The target is a CoA-binding protein from Capsulimonas: MNTIEEIDSILTSHTFAVAGASRNPEKYGSMVFHALKNDGKSVYPINPNAADIDGVPCYPSLSEAPADAEVAVFITPPPVTEAGVAEALARGIGKIWMQPGAESPKAIALCEEANATAVAGGPCILVMLKTRKH

The starting design is a minibinder of 93 residues: GQKEFNDFVLHFFRVAVNTIKLLQDGKITKPSKRTLRLIERVFKLYEKEKARYEKAIAEGASEKKLDKAWDNYFKASMAKSTAELILALAAAQ

The two are predicted to dock like this:
Amino acid sequence: MNTIEEIDSILTSHTFAVAGASRNPEKYGSMVFHALKNDGKSVYPINPNAADIDGVPCYPSLSEAPADAEVAVFITPPPVTEAGVAEALARGIGKIWMQPGAESPKAIALCEEANATAVAGGPCILVMLKTRKH
Amino acid sequence: GQKEFNDFVLHFFRVAVNTIKLLQDGKITKPSKRTLRLIERVFKLYEKEKARYEKAIAEGASEKKLDKAWDNYFKASMAKSTAELILALAAAQ
Repeated sequence: MNTIEEIDSILTSHTFAVAGASRNPEKYGSMVFHALKNDGKSVYPINPNAADIDGVPCYPSLSEAPADAEVAVFITPPPVTEAGVAEALARGIGKIWMQPGAESPKAIALCEEANATAVAGGPCILVMLKTRKH
Repeated sequence: GQKEFNDFVLHFFRVAVNTIKLLQDGKITKPSKRTLRLIERVFKLYEKEKARYEKAIAEGASEKKLDKAWDNYFKASMAKSTAELILALAAAQ
């Protein structure tokens, strides 16, 4: 279980790569993208099937996204999350957020091996953004 | 249908955020009976959508069918996780 300090470190970061971002308003990836933007974050949406989301450039992979992302958020099936986490860690991203249902034991182990902060197995970033007391 | 599913998840999310804030502020010590009924529906929804997604994988369903099953399972997973947070906050009162 993640500590309050780990969660707060991620939520107070400025620049987020979001894997599974979507322009479809019925998909959760759209809600997360907009919630982070509305919180004042810089967001790099990662989606191999879109060129942009509401005028924000979309990148086909974490490897092709700008190098200054502080946090990688995963809203993807576990096998995709595993590959994406490996890419994020190879880019030096030290803060990983895996949404409920997106986590993988292998992805968690990769984060542990890299000594990265990983949030997995519980909190939903949208709920935490809306309920944090800062 | 899909609209009803999406509408329920969005409704639960709104109720859950409000309930979490009230629990955090000490204004309530437990969820209302209505919220507890929503939580029960969320747990049932999660098991249903998890089973549907696992079945779609096992059958080698089309990419389009797998994407839809994943999306519903993901929405249900987030609702379940949020319901669990509510119950944990209430238990800590």

All structures and binding outcomes here are computed predictions, not measurements.

The site includes a target stretch from Glu26 to Met31, loops around Pro77 and Pro100, and a segment from Gly122 to Lys133. The binder's first helix lies mainly against the far end of that segment, while its third helix runs across Tyr28 and the loops. Each trial alters the current lead, initially the starting design.

The first trial concerns the binder's third helix, where Ser81 rests on target Pro100 and hydrogen-bonds to the Gly122 backbone, and Leu85 grazes target Val127 and Met128. If the current lead acquires S81G/L85E, which way does predicted binding move? Probably nowhere, and the pair is set aside. Gly81 only brushes target Gly122, and Glu85 only brushes Met128. The serine's hydrogen bond seems dispensable, at least in this combination.

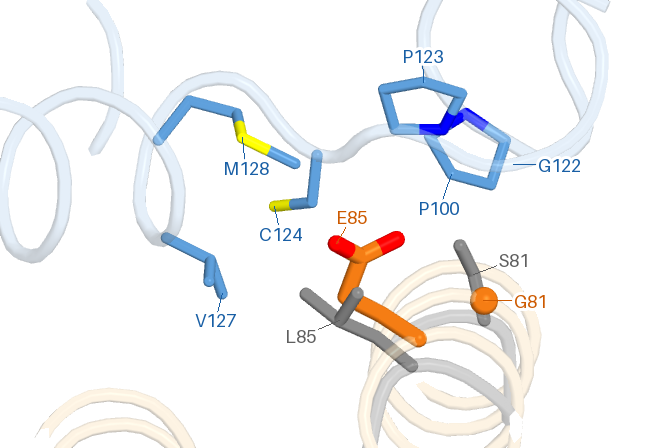
S81G/L85E near target Pro100, Gly122, Val127 and Met128, with old side chains gray, new ones orange and target residues blue. Only one of the repeated predictions is pictured each time, with dashes for its possible hydrogen bonds; the text goes by what most predictions agree on, which may be fewer bonds.

In the binder's first helix, Phe13 lies against target Leu126, Val127 and Lys130, while Gln24 skims Thr131 and Lys133. Would F13Y/Q24Y be a step backward? No, the prediction is more like standing still, so the lead stays. Tyr13 keeps target Leu126 and Val127, and Tyr24 settles against Thr131, but binder Lys21 loses its hydrogen bond to the target's Lys130 backbone. Gains and losses may cancel.

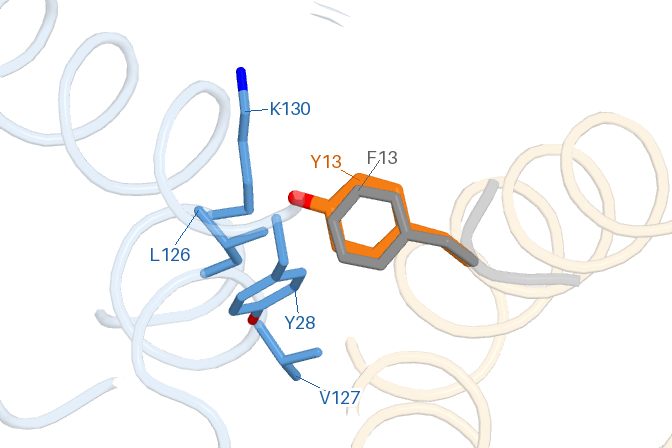
F13Y beside target Leu126, Val127 and Lys130.

Binder Leu85 makes only glancing contact with target Val127 and Met128. Does L85F weaken binding? No, predicted binding looks unaffected, and leucine stays. The larger ring leans on target Met128, while binder Lys21 again loses its hydrogen bond. Extra hydrophobic contact at this edge appears to buy little.

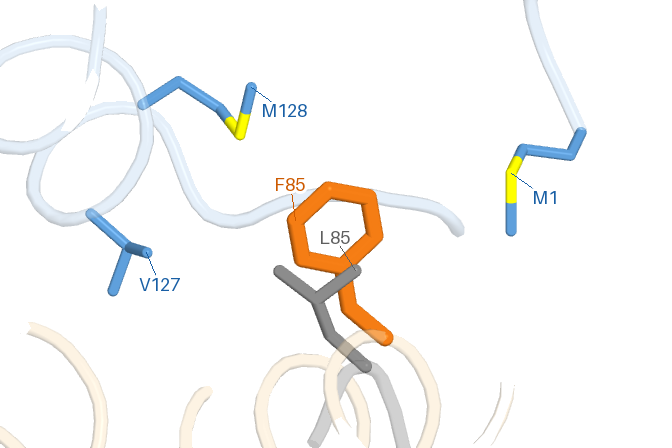
L85F with target Met1, Val127 and Met128.

Binder Asp25 forms a salt bridge with target Lys133. Where would binding go with D25S? It stays about flat in the prediction, and the substitution is not kept. Serine has no lasting contact with the target. The bridge may be worth little because water competes well for charges at the rim of an interface.

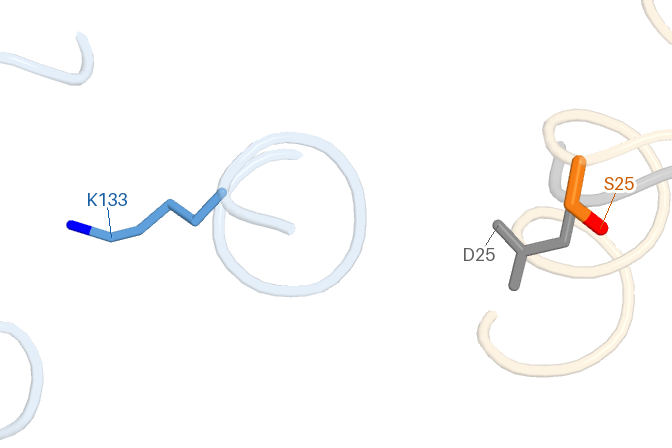
D25S beside target Lys133.

Binder Val17 sits against target Lys130 and Thr131, and Leu85 lightly touches Val127 and Met128. Would V17A/L85I set this binder back? Yes, predicted binding is far worse, and the pair is dropped. Ala17 reaches only target Lys130, Ile85 meets Pro123, and binder Lys21 loses both its hydrogen bond and its contact with target Thr131. Trimming valine plausibly loosens the first helix's hold around Thr131, though the isoleucine could share the blame.

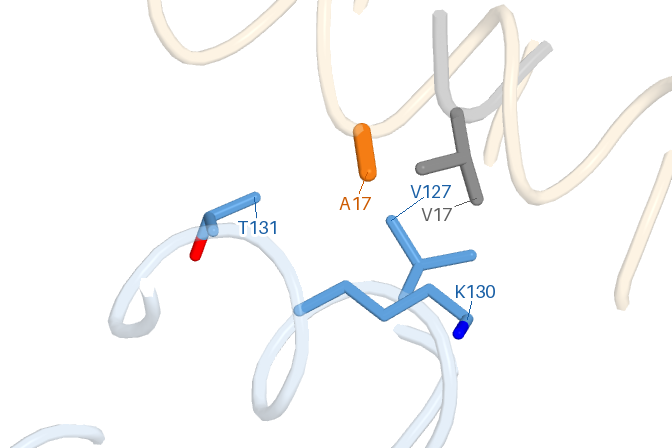
V17A with target Val127, Lys130 and Thr131.

D25E keeps the charge but lengthens the binder side chain that pairs with target Lys133. Does it weaken binding? No, the computed result is about the same, and the lead is unchanged. Glu25 finds no stable partner, and the hydrogen bond from binder Lys21 disappears, suggesting that neither polar link is essential.

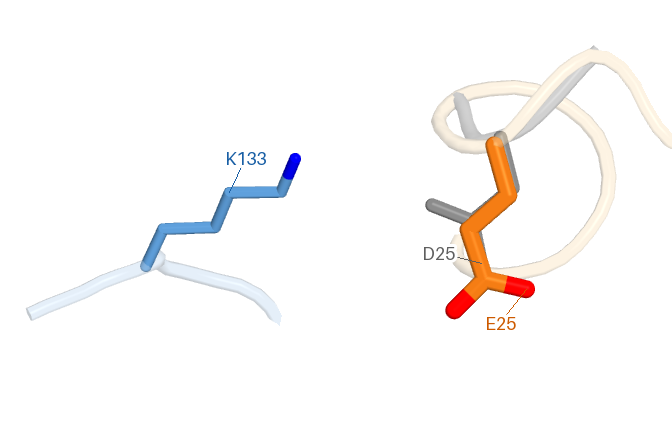
D25E beside target Lys133.

Suppose the lead takes S81W, replacing the small serine that touches target Pro100 and bonds to the Gly122 backbone. Which direction does predicted binding move? Downward, most likely, so serine stays. Tryptophan preserves both interactions and spreads over target Gly122, Pro123, Cys124, Val127 and Met128. These added contacts do not explain the decline; perhaps the bulky ring disturbs how the helix sits.

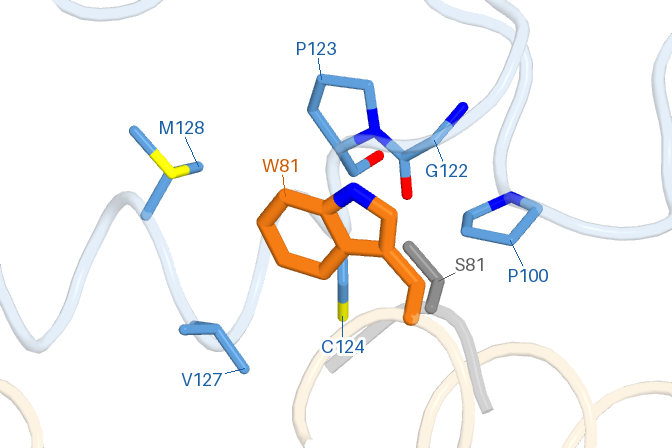
S81W among target Pro100, Gly122, Pro123, Cys124, Val127 and Met128.

Binder Lys75 hydrogen-bonds to the backbone of target Glu26, and Asp25 still pairs with Lys133. Would D25E/K75E be a step backward? No, modelled binding holds level, and neither substitution is adopted. Glu25 loses the bridge, while Glu75 lies against target Tyr28. Target Lys27 switches its salt bridge from binder Asp67 to Asp71, so neighboring acids may be able to cover for each other.

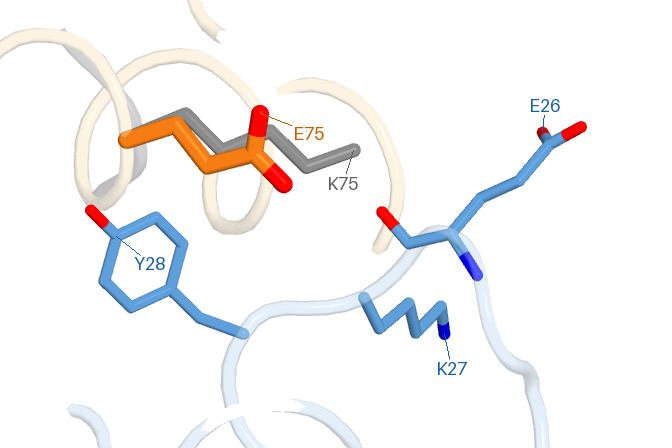
K75E with target Glu26, Lys27 and Tyr28.

Binder Trp70 covers target Thr76, Pro77, Pro78 and Gly101, and Lys75 bonds to the Glu26 backbone. Does W70R/K75N weaken binding? No, the prediction hardly shifts, and the lead stands. Arg70 retains only target Pro77, and Asn75 meets Tyr28. Binder Asp71 again takes over the bridge to target Lys27, and binder Phe74 trades target Gln99 for Thr76. The tryptophan's broad coverage seems less necessary than its size suggests.

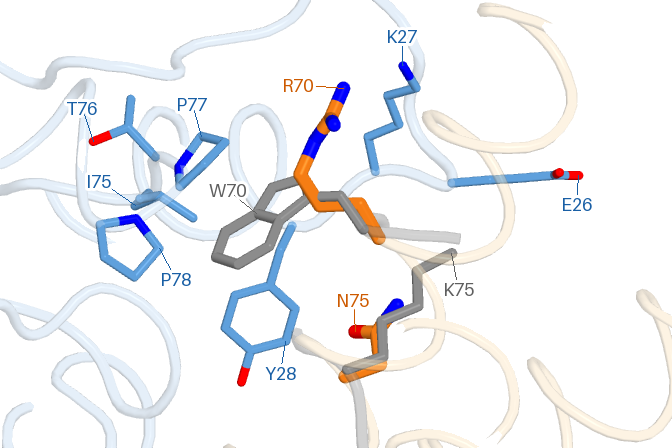
W70R/K75N near target Glu26, Tyr28, Thr76, Pro77 and Pro78.

Early in the binder's first helix, Asn6 just reaches target Glu26. Which way would N6D push predicted binding? Probably neither way, and asparagine stays. Aspartate has no persistent target contact, and binder Lys21 loses its hydrogen bond. The position is likely too peripheral for the new charge to matter.

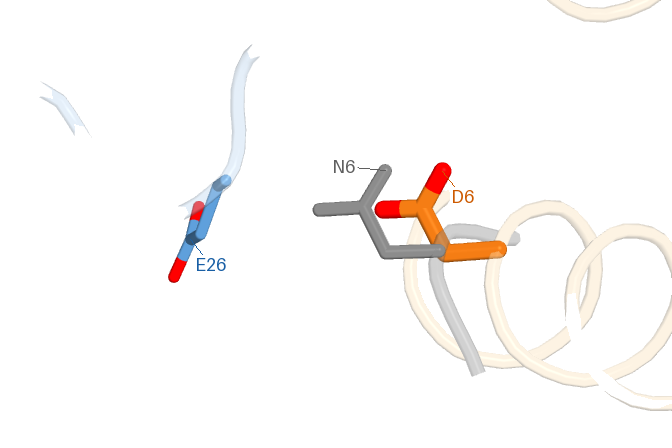
N6D beside target Glu26.

W70F puts a smaller aromatic ring where the binder's tryptophan meets target Thr76, Pro77, Pro78 and Gly101. Would that be a step backward? No, it is a predicted step forward, and this design becomes the current lead. Phe70 keeps only target Thr76 and Pro77, and the binder's Lys21 hydrogen bond goes. Lost contacts cannot account for the gain, but a compact, nonpolar ring may fit this proline-rich loop more comfortably than either tryptophan or the charged arginine.

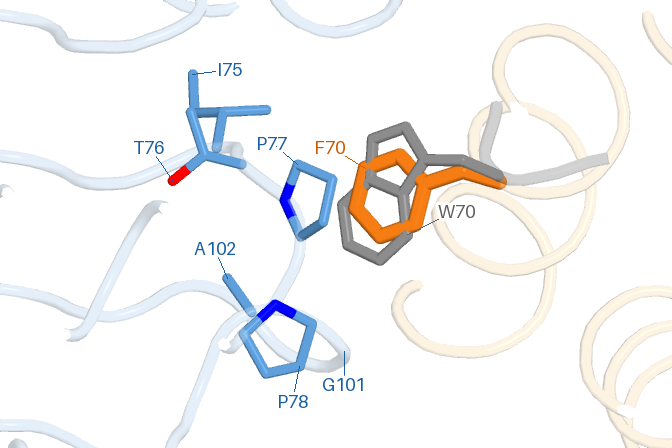
W70F with target Thr76, Pro77, Pro78 and Gly101.

In this new lead, Asp67 forms a salt bridge with target Lys27, and Met78 nestles against target Tyr28 and Cys124. Does D67K/M78E weaken binding? Yes, it is predicted to, and the pair is discarded. Lys67 places a positive charge close to target Lys27. Glu78 keeps the methionine's partners, adds target Gln99 and Pro100, and hydrogen-bonds to Gln99. Charge repulsion, the cost of partly burying an acid, or both could outweigh that new bond.

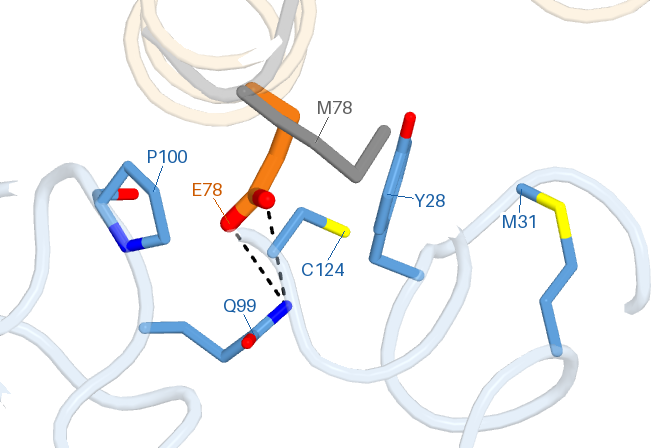
M78E among target Tyr28, Gln99, Pro100 and Cys124.

Binder Val17 contacts target Lys130 and Thr131, and Met78 contacts Tyr28 and Cys124. If the lead acquires V17T/M78F, where does predicted binding head? Most likely down, so both original residues stay. Thr17 holds only target Lys130, while Phe78 adds Val127 to the methionine's contacts. As with alanine at position 17, losing Thr131 accompanies a decline, but a rigid ring at 78 may also fit less well than flexible methionine.

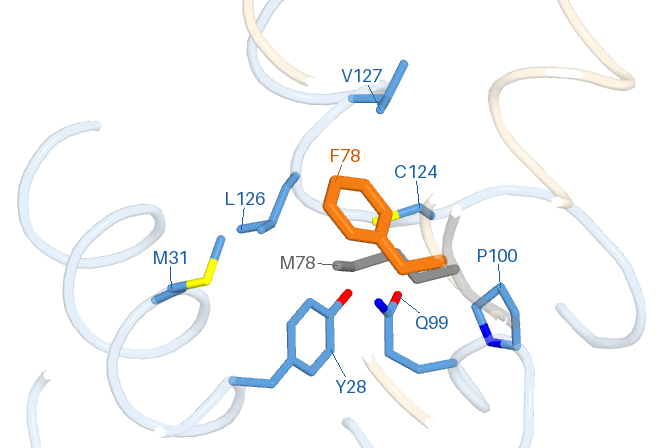
M78F among target Tyr28, Cys124 and Val127.

Binder Phe13 now rests on target Val127, while Phe74 reaches target Tyr28, Ile75, Gln99, Gly101 and Ala102. Would F13L/F74A cost the binder ground? No, predicted binding improves, and both substitutions join W70F in the current lead. Leu13 only skims target Met31 and Val127, and Ala74 touches Tyr28 alone, but binder Phe70 gains target Ile75 and Gly101. Removing the ring at 74 may let Phe70, one helical turn away, settle into the loops, although neither substitution is tested separately.

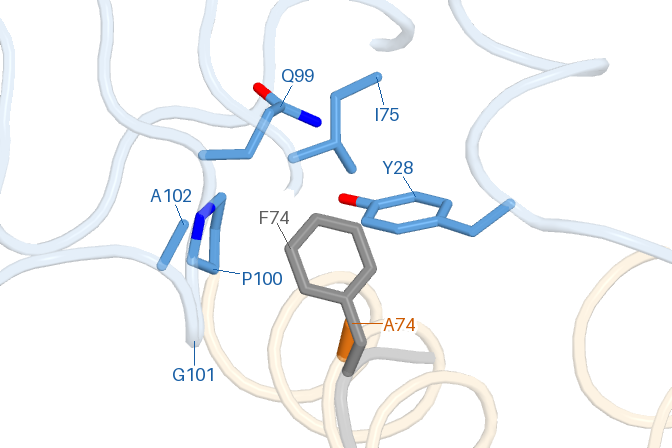
F74A with target Tyr28, Ile75, Gln99, Gly101 and Ala102.

The salt bridge from binder Asp25 to target Lys133 survives in this lead. Does D25E weaken binding in the new setting? No, modelled binding looks unaffected, and aspartate remains. Glutamate makes only faint contact with the lysine, again suggesting that the bridge contributes little.

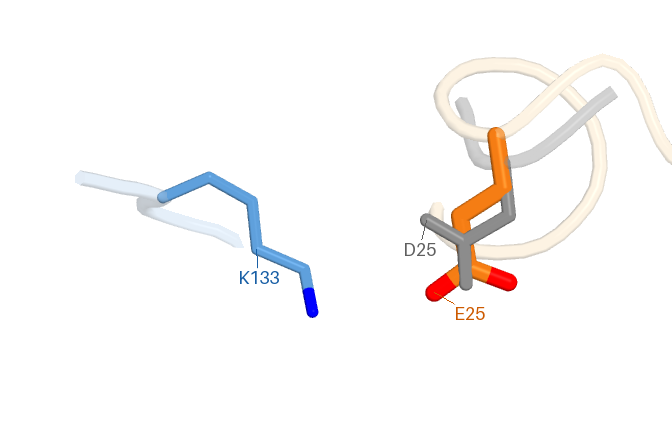
D25E near target Lys133.

Binder Leu10 now only grazes target Met31, and Gln24 brushes Thr131 and Lys133. Which direction would L10E/Q24N take binding? The prediction stays flat, so the pair is left behind. Glu10 has no regular target partner, and Asn24 just reaches Thr131. Both positions probably tolerate change because they have so little contact to lose.

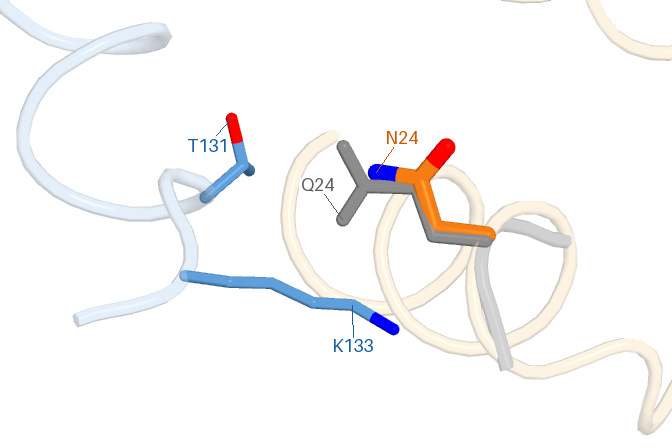
Q24N with target Thr131 and Lys133.

Glu49, on the binder's second helix, makes no sustained contact with the target, whereas Asp25 pairs with target Lys133. Would D25E/E49Q be a setback? No, predicted binding stands still, and so does the lead. Neither new residue engages the target consistently, which fits an optional bridge at 25 and a position outside the interface at 49.

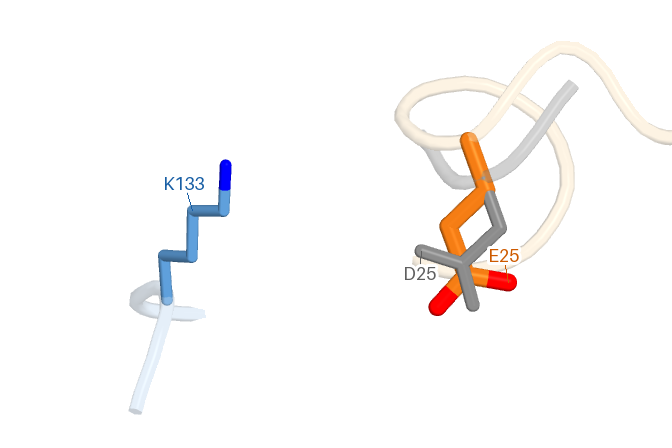
D25E alongside target Lys133.

Binder Ile20 and Lys21 both lean on target Thr131. Does I20E/K21R weaken binding? No, computed binding is much the same, and the pair is not taken up. Glu20 keeps the Thr131 contact and adds a hydrogen bond to it, while Arg21 bonds to the target's Lys130 backbone. Binder Asn6 gains a bond to the target's Glu26 backbone and Val17 reaches target Val127, but the binder's Asp25 salt bridge and Ser81 hydrogen bond vanish. This looks like a roughly even exchange.

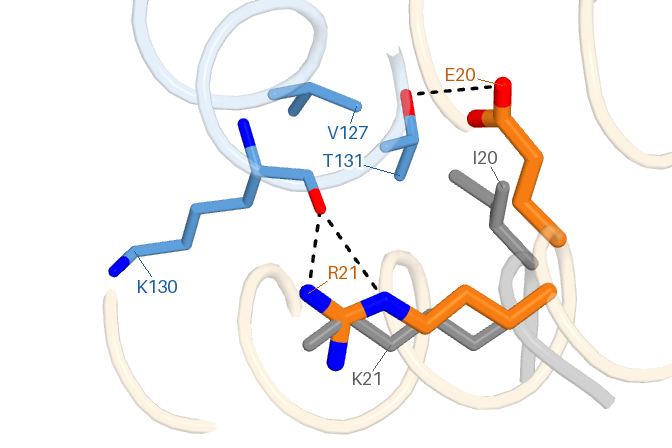
I20E/K21R with target Val127, Lys130 and Thr131.

The best design overall carries F13L/W70F/F74A. It is predicted to bind far better than the start, and its interface is modelled with confidence.

Its sequence is: GQKEFNDFVLHFLRVAVNTIKLLQDGKITKPSKRTLRLIERVFKLYEKEKARYEKAIAEGASEKKLDKAFDNYAKASMAKSTAELILALAAAQ

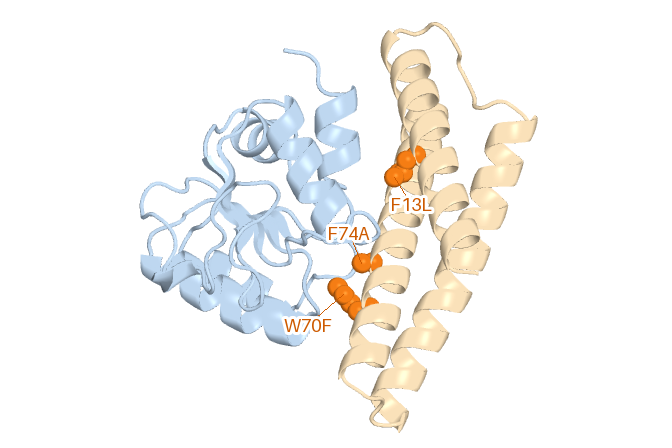
The final complex, with the target pale blue, the binder pale orange and the side chains of F13L/W70F/F74A as orange spheres.

Against this target, the predictions favor a third helix that fits without excess bulk. They prefer phenylalanine at binder position 70, against target Ile75, Thr76, Pro77 and Gly101, with a small alanine at 74, a benefit seen only together with leucine at 13. They also support keeping a flexible, nonpolar methionine at 78 against target Tyr28, Cys124 and Leu126, and a small residue at 81 beside Pro100 and Gly122. On the first helix, they favor keeping Val17, which joins Ile20 and Lys21 around target Thr131.

Binder positions 6, 10, 24, 25 and 75 appear tolerant of the substitutions tried, and individual polar links often come and go with little predicted effect. The predictions argue against tryptophan at 81. With less certainty, because the substitutions come in pairs, they also discourage a smaller or more polar residue at 17, an acid or a rigid ring at 78, and a positive charge at 67 facing target Lys27.